# An antibody Fv against an EAL domain-containing protein

The binder covers a surface of strands and adjoining loops, where charged side chains lie beside a hydrophobic patch. This surface belongs to an EAL domain-containing protein from Planctomycetota, and the sequence shown may be a single domain of it.

Target: MDTKVVLDELMELLEKNGVKIRKDSLGGGGSGLCKLKEGYFFFWDIDSNSYENALNCARAVKEIVDIETIYLRPEVREFIENH

Starting Fv: VH: QVQLQQSGPRLVRPSQTLSLTCAISGDSISTSLAWWSWIRQSPSRGLEWLGRTFPQMKGRNDYAVSVKSRITVNPDTSRNQFTLQLNSVTPEDTALYYCARTDLSYTSPFEHYFDYWGQGTLVTVSS VL: QSALTQPASVSGSPGQSITISCTGTSSDIDDDDYVNWYQQHPDKAPKVLLYEVSKRPSGVSSRFSGSKSGNTASLTISGLQAEDQADYHCSSLVRGIGSVFGGGTKLTVL

A model of the two together, with the target as the first chain:
């Protein structure tokens, strides 16, 4: 499994559902979903590895998206469901 | 149109605290989706990012390692401004200081640049 | 600024094209899209020219273009004009540090 590919697909899914993505240096472990006045943002922490960012992105997807109602590539669906 | 207007003393003695203010017009620090930064410039080090605040993210502050022990950046929502405090200054802190904004409202996930800058304040640290 | 290296100066004649390099250490520039370029005239604050390596904000001339190859980003100014005489700074997010600027390049138009 290429974690970077999974992360890219998860972020695309968040964007399709109205979440804005922002890449920043947040000190490690700083990625995650953030609710601001303008809506939801997912912050991608460049100080974290791709697995940590993907894990937090999958958690954000579970909070925002009803994955039972959409098609997901099997690898991506498994990643969301196992984390 | 966003405008950043700086103010503060231009001469500070060693060991004192350098304090600068950046007043914002054309945007709201309390509601803006933006980082608010301090950057300084000297002939020997060029441009050097010092720190930033993001009031919407519970006043989150990030500081450069080189000054982290001495710096504080504070938003002041009631006056629509933010401040720099740099403690225990030495002549090495002599520089032209800028405040600047990074706007996060654009759609690109990779936008991370300073789109509006203050006019600059030359601060001299000497006895 | 240890993370981003620029030449101290470059020069060119009106009408020529010039290129200013910005080289990171290790993978700081290699795998990212957030290299920015700023122009700074004497006694003025910097002004963004390019972001995300090659994108121009509204109002920036198409004479300014950017590219990246490996650890090196490049700013190219085509059709050089006298008003292009200024200092040019690259910047990027550097893992473990945050926002970092290059040392700056003074462009002289001959």
């Amino acid at each position: 499994m290429d974690t970077k590919v999974v992360l890219d697909e998860l972020m695309e899914l968040l964007e399709k559902n109205g979440v804005k993505i922002r890449k920043d240096s947040l000190g490690g472990g700083g990625s995650g979903l953030c609710k601001l006045k303008e809506g939801y943002f997912f912050f991608w922490d460049i100080d974290s590895n791709s697995y940590e960012n993907a894990l937090n992105c999958a958690r954000a997807v579970k909070e925002i998206v009803d994955i039972e109602t959409i098609y997901l590539r099997p690898e991506v669906r498994e990643f969301i469901e196992n984390h | 149109q966003v405008q950043l207007q700086q103010s503060g003393p231009r001469l500070v003695r060693p060991s004192q605290t350098l304090s600068l203010t950046c007043a914002i017009s054309g945007d709201s620090i309390s509601t803006s989706l933006a980082w608010w930064s301090w950057i300084r410039q000297s002939p020997s080090r060029g441009l050097e990012w010092l720190g930033r605040t993001f009031p919407q993210m519970k006043g989150r502050n990030d500081y450069a390692v080189s000054v982290k022990s001495r710096i504080t950046v504070n938003p002041d929502t009631s006056r629509n401004q933010f401040t720099l405090q740099l403690n225990s200054v030495t002549p090495e802190d002599t520089a032209l200081y800028y405040c600047a904004r990074t706007d996060l409202s654009y759609t690109s996930p990779f936008e991370h640049y300073f789109d509006y800058w203050g006019q600059g304040t030359l601060v001299t640290v000497s006895s | 600024q240890s993370a981003l290296t620029q030449p101290a100066s470059v020069s060119g004649s009106p009408g020529q094209s010039i290129t200013i390099s910005c080289t990171g250490t290790s993978s700081d520039i290699d795998d990212d899209d957030y290299v920015n370029w700023y122009q700074q005239h004497p006694d003025k604050a910097p002004k963004v020219l390019l972001y995300e390596v090659s994108k121009r904000p509204s109002g920036v001339s198409s004479r300014f273009s950017g590219s990246k190859s490996g650890n090196t980003a490049s700013l190219t100014i085509s059709g050089l004009q006298a008003e292009d005489q200024a200092d040019y700074h690259c910047s990027s997010l550097v893992r473990g540090i945050g926002s970092v600027f290059g040392g700056g390049t003074k462009l002289t138009v001959l």

All structures and outcomes here are computed predictions, untested by experiment. Numbering is sequential along each chain. Binder residues are labelled heavy-chain or light-chain, and unlabelled residues are the target's. Each trial is compared with the baseline, the best design so far, and mutations are carried forward only when they improve on it.

## The hydrophobic patch and its borders

Heavy-chain R60->M (CDR-H2) with light-chain Y34->S (CDR-L1) is predicted to leave the binder about as potent as the baseline. Methionine keeps arginine's packing against L26 but loses its hydrogen bond to that backbone. Serine gives up tyrosine's contacts with K23 and I46, while light-chain D32 gains a salt bridge to K23 that may offset these losses.

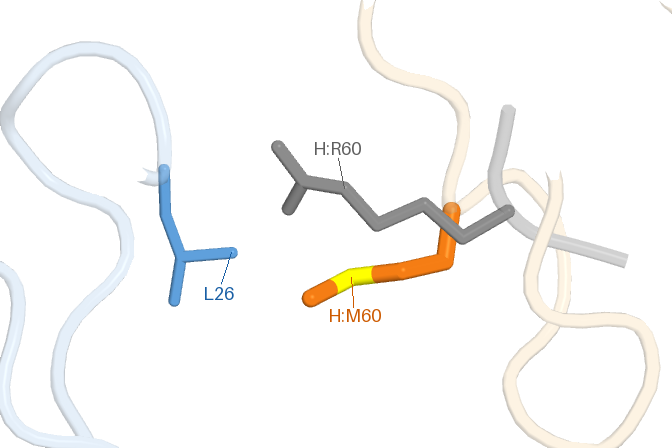
Heavy-chain R60->M beside L26, with the old side chain gray, the new one orange and target residues blue. Each close-up shows one of several predicted models, with close polar atoms joined by dashes; the text follows the consensus of the predictions, so the two can differ.

The variant with heavy-chain T31->N (CDR-H1) and heavy-chain L104->Q (CDR-H3) is predicted to perform far worse than the baseline. The threonine only grazes K37, whereas the leucine lies against R22 and F43. Placing a polar amide on that phenyl ring is a plausible cause, but the variant cannot be positioned reliably and the two effects are not separated.

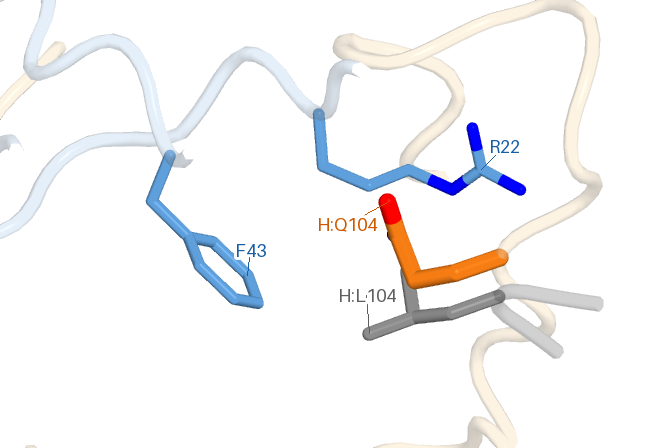
Heavy-chain L104->Q, laid onto the earlier design's pose, with R22 and F43.

With heavy-chain L104->W alone, binding is expected to be comparable. Tryptophan preserves the backbone hydrogen bond to R22 and the packing against R22 and F43. It also reaches D24, while heavy-chain L33 loses contact with L36. The site appears to accept a larger hydrophobe without rewarding it.

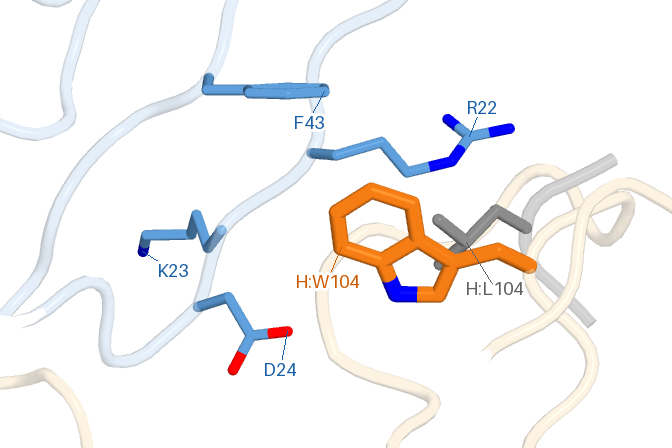
Heavy-chain L104->W with R22, K23, D24 and F43.

The heavy-chain L33->I variant (CDR-H1) is modelled to bind far more tightly and becomes the baseline. Isoleucine retains leucine's contacts with L36 and F41 and adds E38. Heavy-chain T31 now rests against K37, and the backbone of heavy-chain S105 hydrogen-bonds to K20. Branching closer to the backbone may seat the loop better on this patch.

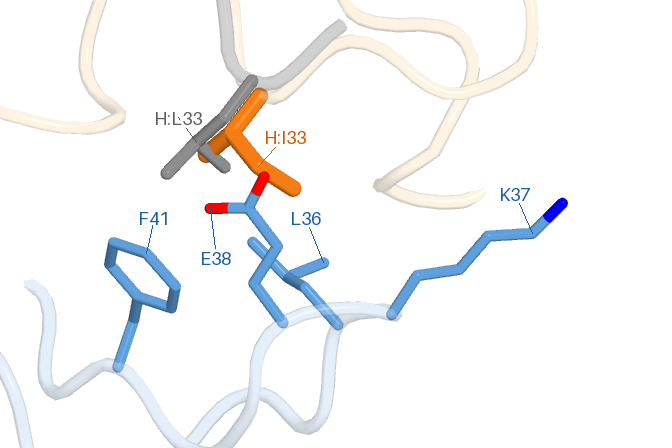
Heavy-chain L33->I with L36, K37, E38 and F41.

## CDR-H3 between strand and helix

For heavy-chain P109->Y, predicted affinity declines from the baseline. Proline contacts I21 and K23 and forms a backbone-to-backbone hydrogen bond with K23. Tyrosine lies against E15 and I21 but loses that bond, and two neighbouring contacts with R22 also disappear. The ring may displace the loop from the strand, a cost that a new salt bridge from light-chain D32 to K23 does not appear to cover.

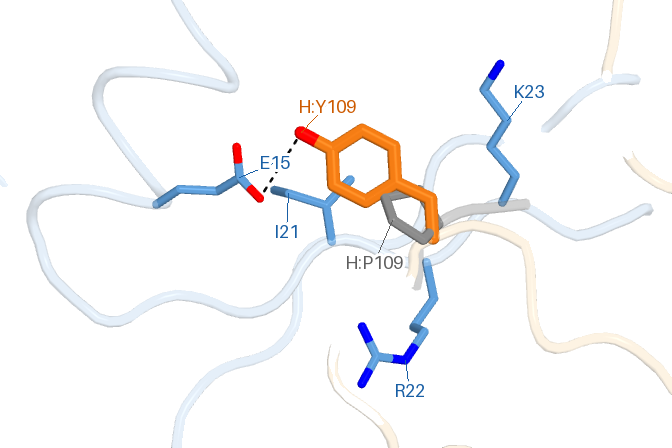
Heavy-chain P109->Y with E15, I21, R22 and K23.

Heavy-chain P109->R is predicted to make the binder more potent and is carried forward. Arginine keeps the I21 contact and the K23 backbone bond while forming a salt bridge with E15 on the helix. Its flexible side chain seems able to reach the acid without disturbing the backbone pairing.

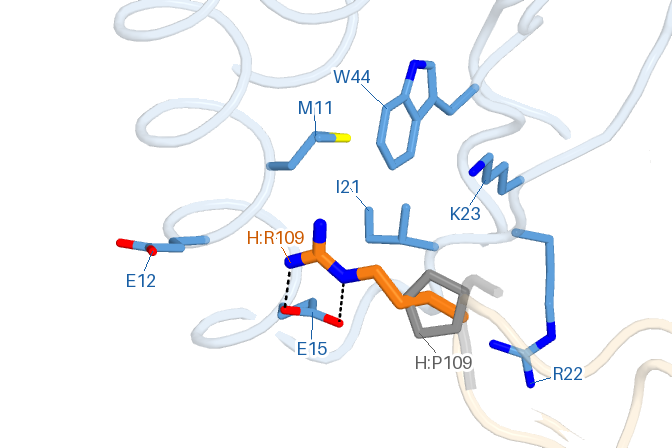
Heavy-chain P109->R with nearby residues including E15, I21 and K23.

## The target's loops and the strand around D24

The light-chain G96->K variant (CDR-L3) is predicted to perform worse than the baseline. Both residues hydrogen-bond to D47 through their backbone, and lysine forms no salt bridge with it. The contacts do not explain the decline.

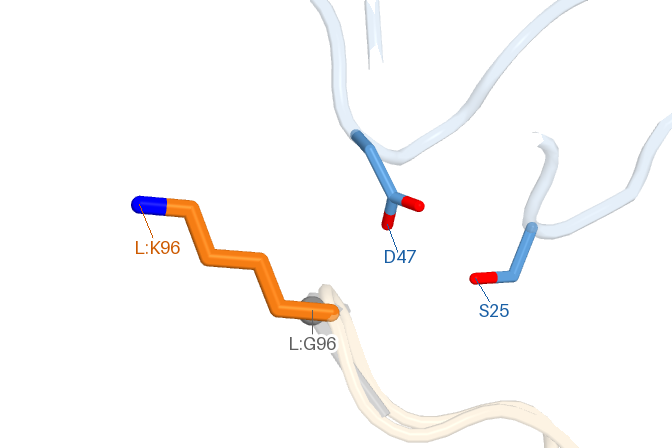
Light-chain G96->K with S25 and D47.

If heavy-chain I33->V is made, binding is expected to be comparable, so isoleucine stays. Valine touches the same L36, E38 and F41, and heavy-chain Q56 picks up a contact with L36. Valine and isoleucine both branch at the beta carbon, suggesting that shape matters more here than one extra carbon.

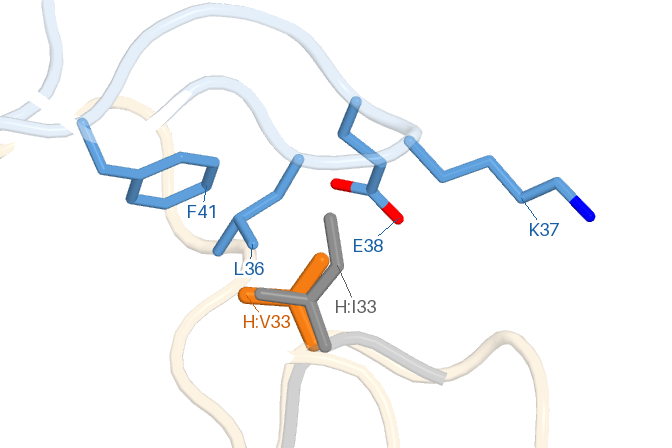
Heavy-chain I33->V with L36, K37, E38 and F41.

Against the baseline, the variant combining heavy-chain R109->Y and light-chain R95->M (CDR-L3) is modelled to bind far more weakly. Tyrosine touches E15 and I21 but forfeits the salt bridge and the K23 backbone bond, and heavy-chain T107 loses its bonds to R22. Methionine only brushes I46, where arginine packs. Either mutation may contribute, though the tyrosine repeats its earlier contact pattern.

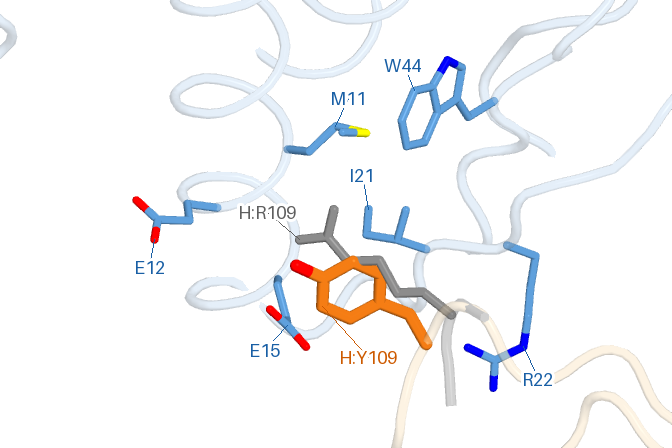
Heavy-chain R109->Y with nearby residues including E15, I21 and R22.

For heavy-chain I33->Y with heavy-chain H112->Q (CDR-H3), computed affinity falls. Tyrosine gains a hydrogen bond to the E38 backbone but leaves F41. Glutamine trades histidine's hydrogen bond to D24 for one to the K23 backbone, which heavy-chain R109 no longer pairs with. The new bonds appear to be poor substitutes, although neither mutation can be singled out.

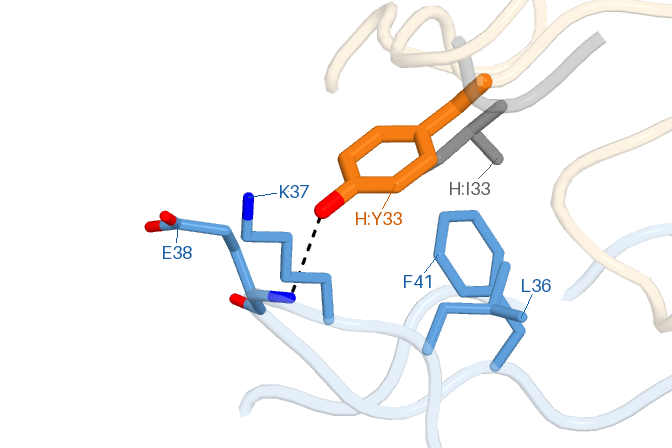
Heavy-chain I33->Y with L36, K37, E38 and F41.

Heavy-chain R60->K is predicted to render the binder less potent. Lysine keeps the charge and the packing against L26 but loses the hydrogen bond to its backbone, and the CDR-H3 bonds to R22 rearrange. Arginine's guanidinium may suit this backbone better. Methionine loses the same bond without a net penalty in the first trial, but there a second mutation could compensate.

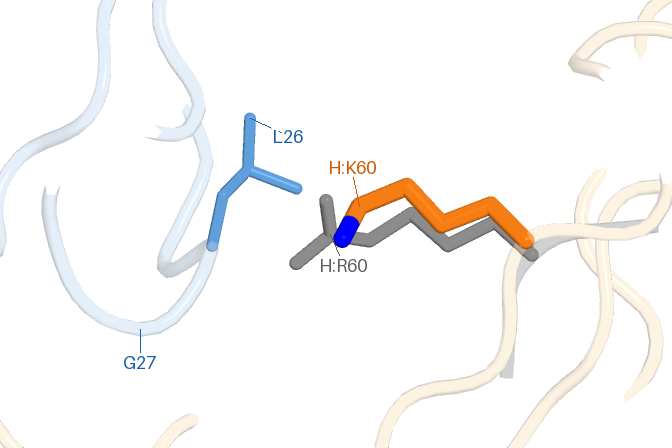
Heavy-chain R60->K with L26 and G27.

The variant with heavy-chain R52->L (CDR-H2) and light-chain L93->A (CDR-L3) is predicted to perform far worse. In the baseline, the arginine forms a salt bridge with D24 and hydrogen-bonds to the S25 backbone, while the light-chain leucine sits against D24. No dependable arrangement emerges for the variant, but stripping this aspartate of both a counter-charge and a packing partner is a likely cause.

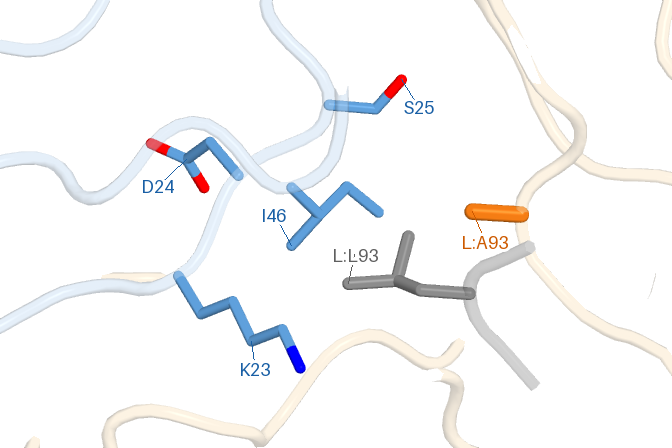
Light-chain L93->A with K23, D24, S25 and I46.

## K23 and the interface rim

With light-chain Y34->I and light-chain V35->I (both CDR-L1), binding is expected to be better, and both enter the baseline. Isoleucine at light-chain 34 packs against K23, which the tyrosine by now scarcely reaches, and light-chain D32 forms a salt bridge with the same lysine. Light-chain 35 has no stable target contact before or after. A closer fit around K23 may explain the gain, but the credit belongs to the pair.

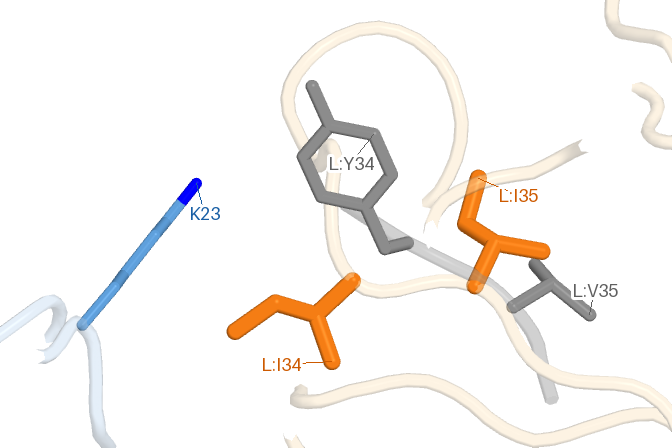
Light-chain Y34->I and light-chain V35->I with K23.

The heavy-chain R109->F variant is modelled to bind far more weakly than the baseline. Phenylalanine touches E15 and I21 but gives up the M11 contact, the E15 salt bridge and the K23 backbone bond. As with tyrosine, a rigid, uncharged ring seems to serve neither the acid nor the strand pairing.

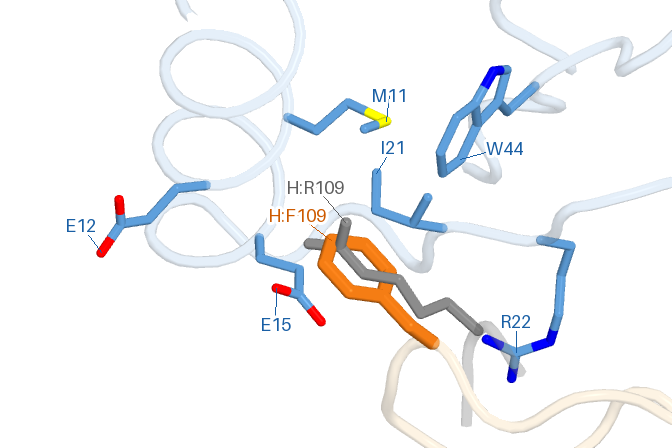
Heavy-chain R109->F with nearby residues including M11, E15 and I21.

For heavy-chain M57->L with heavy-chain R60->L (both CDR-H2), predicted affinity declines. The first leucine keeps the F43 contact and adds C34, whereas the second loses arginine's hold on L26 altogether. Heavy-chain R109 also loses its K23 backbone bond. Releasing L26 is a plausible cost, though this trial does not isolate it.

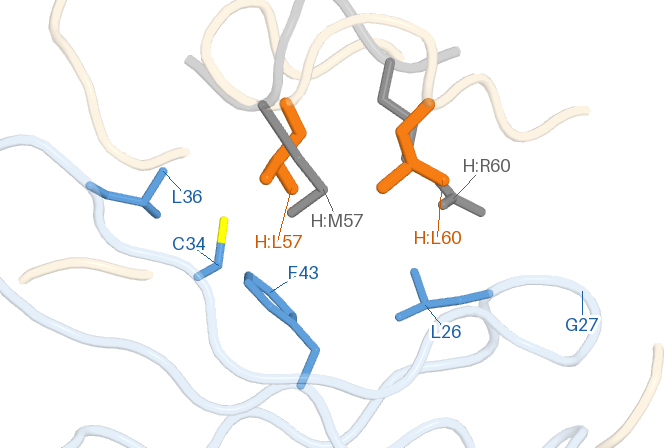
Heavy-chain M57->L and heavy-chain R60->L with L26, G27, C34, L36 and F43.

Heavy-chain S105->Q (CDR-H3) is predicted to leave potency about equal, so serine stays. The backbone hydrogen bond to K20 persists, packing replaces the hydrogen bond to E38, and heavy-chain T107 loses a bond to R22. The position may be tolerant because its K20 contact needs no particular side chain.

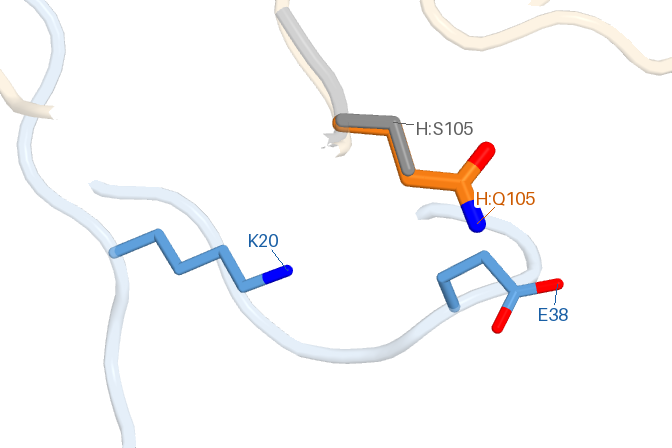
Heavy-chain S105->Q with K20 and E38.

## The whole interface

The best design carries heavy-chain L33->I, heavy-chain P109->R, light-chain Y34->I and light-chain V35->I. It is predicted to bind far better than the starting Fv, with a confidently modelled interface.

Final Fv: VH: QVQLQQSGPRLVRPSQTLSLTCAISGDSISTSIAWWSWIRQSPSRGLEWLGRTFPQMKGRNDYAVSVKSRITVNPDTSRNQFTLQLNSVTPEDTALYYCARTDLSYTSRFEHYFDYWGQGTLVTVSS VL: QSALTQPASVSGSPGQSITISCTGTSSDIDDDDIINWYQQHPDKAPKVLLYEVSKRPSGVSSRFSGSKSGNTASLTISGLQAEDQADYHCSSLVRGIGSVFGGGTKLTVL

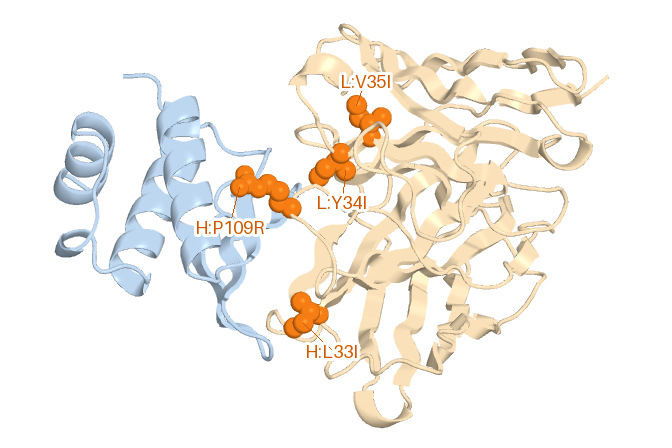
The final complex, with the target pale blue, the binder pale orange and side chains that differ from the start as orange spheres.

The predictions favor a binder whose CDR-H3 backbone hydrogen-bonds along the strand from K20 to K23, with arginine at heavy-chain 109 reaching E15. On the hydrophobic patch, they favor isoleucine or valine at heavy-chain 33 against L36 and F41, and leucine or tryptophan at heavy-chain 104 against F43. They also support keeping heavy-chain R52, heavy-chain H112 and light-chain L93 around D24, heavy-chain R60 on L26, and the CDR-L1 isoleucine pair with light-chain D32 near K23.

They disfavor aromatic rings at heavy-chain 109 and lysine at heavy-chain 60 or light-chain 96. Less certainly, since the evidence comes from paired mutations, they argue against a polar side chain at heavy-chain 104 and against removing the partners of D24.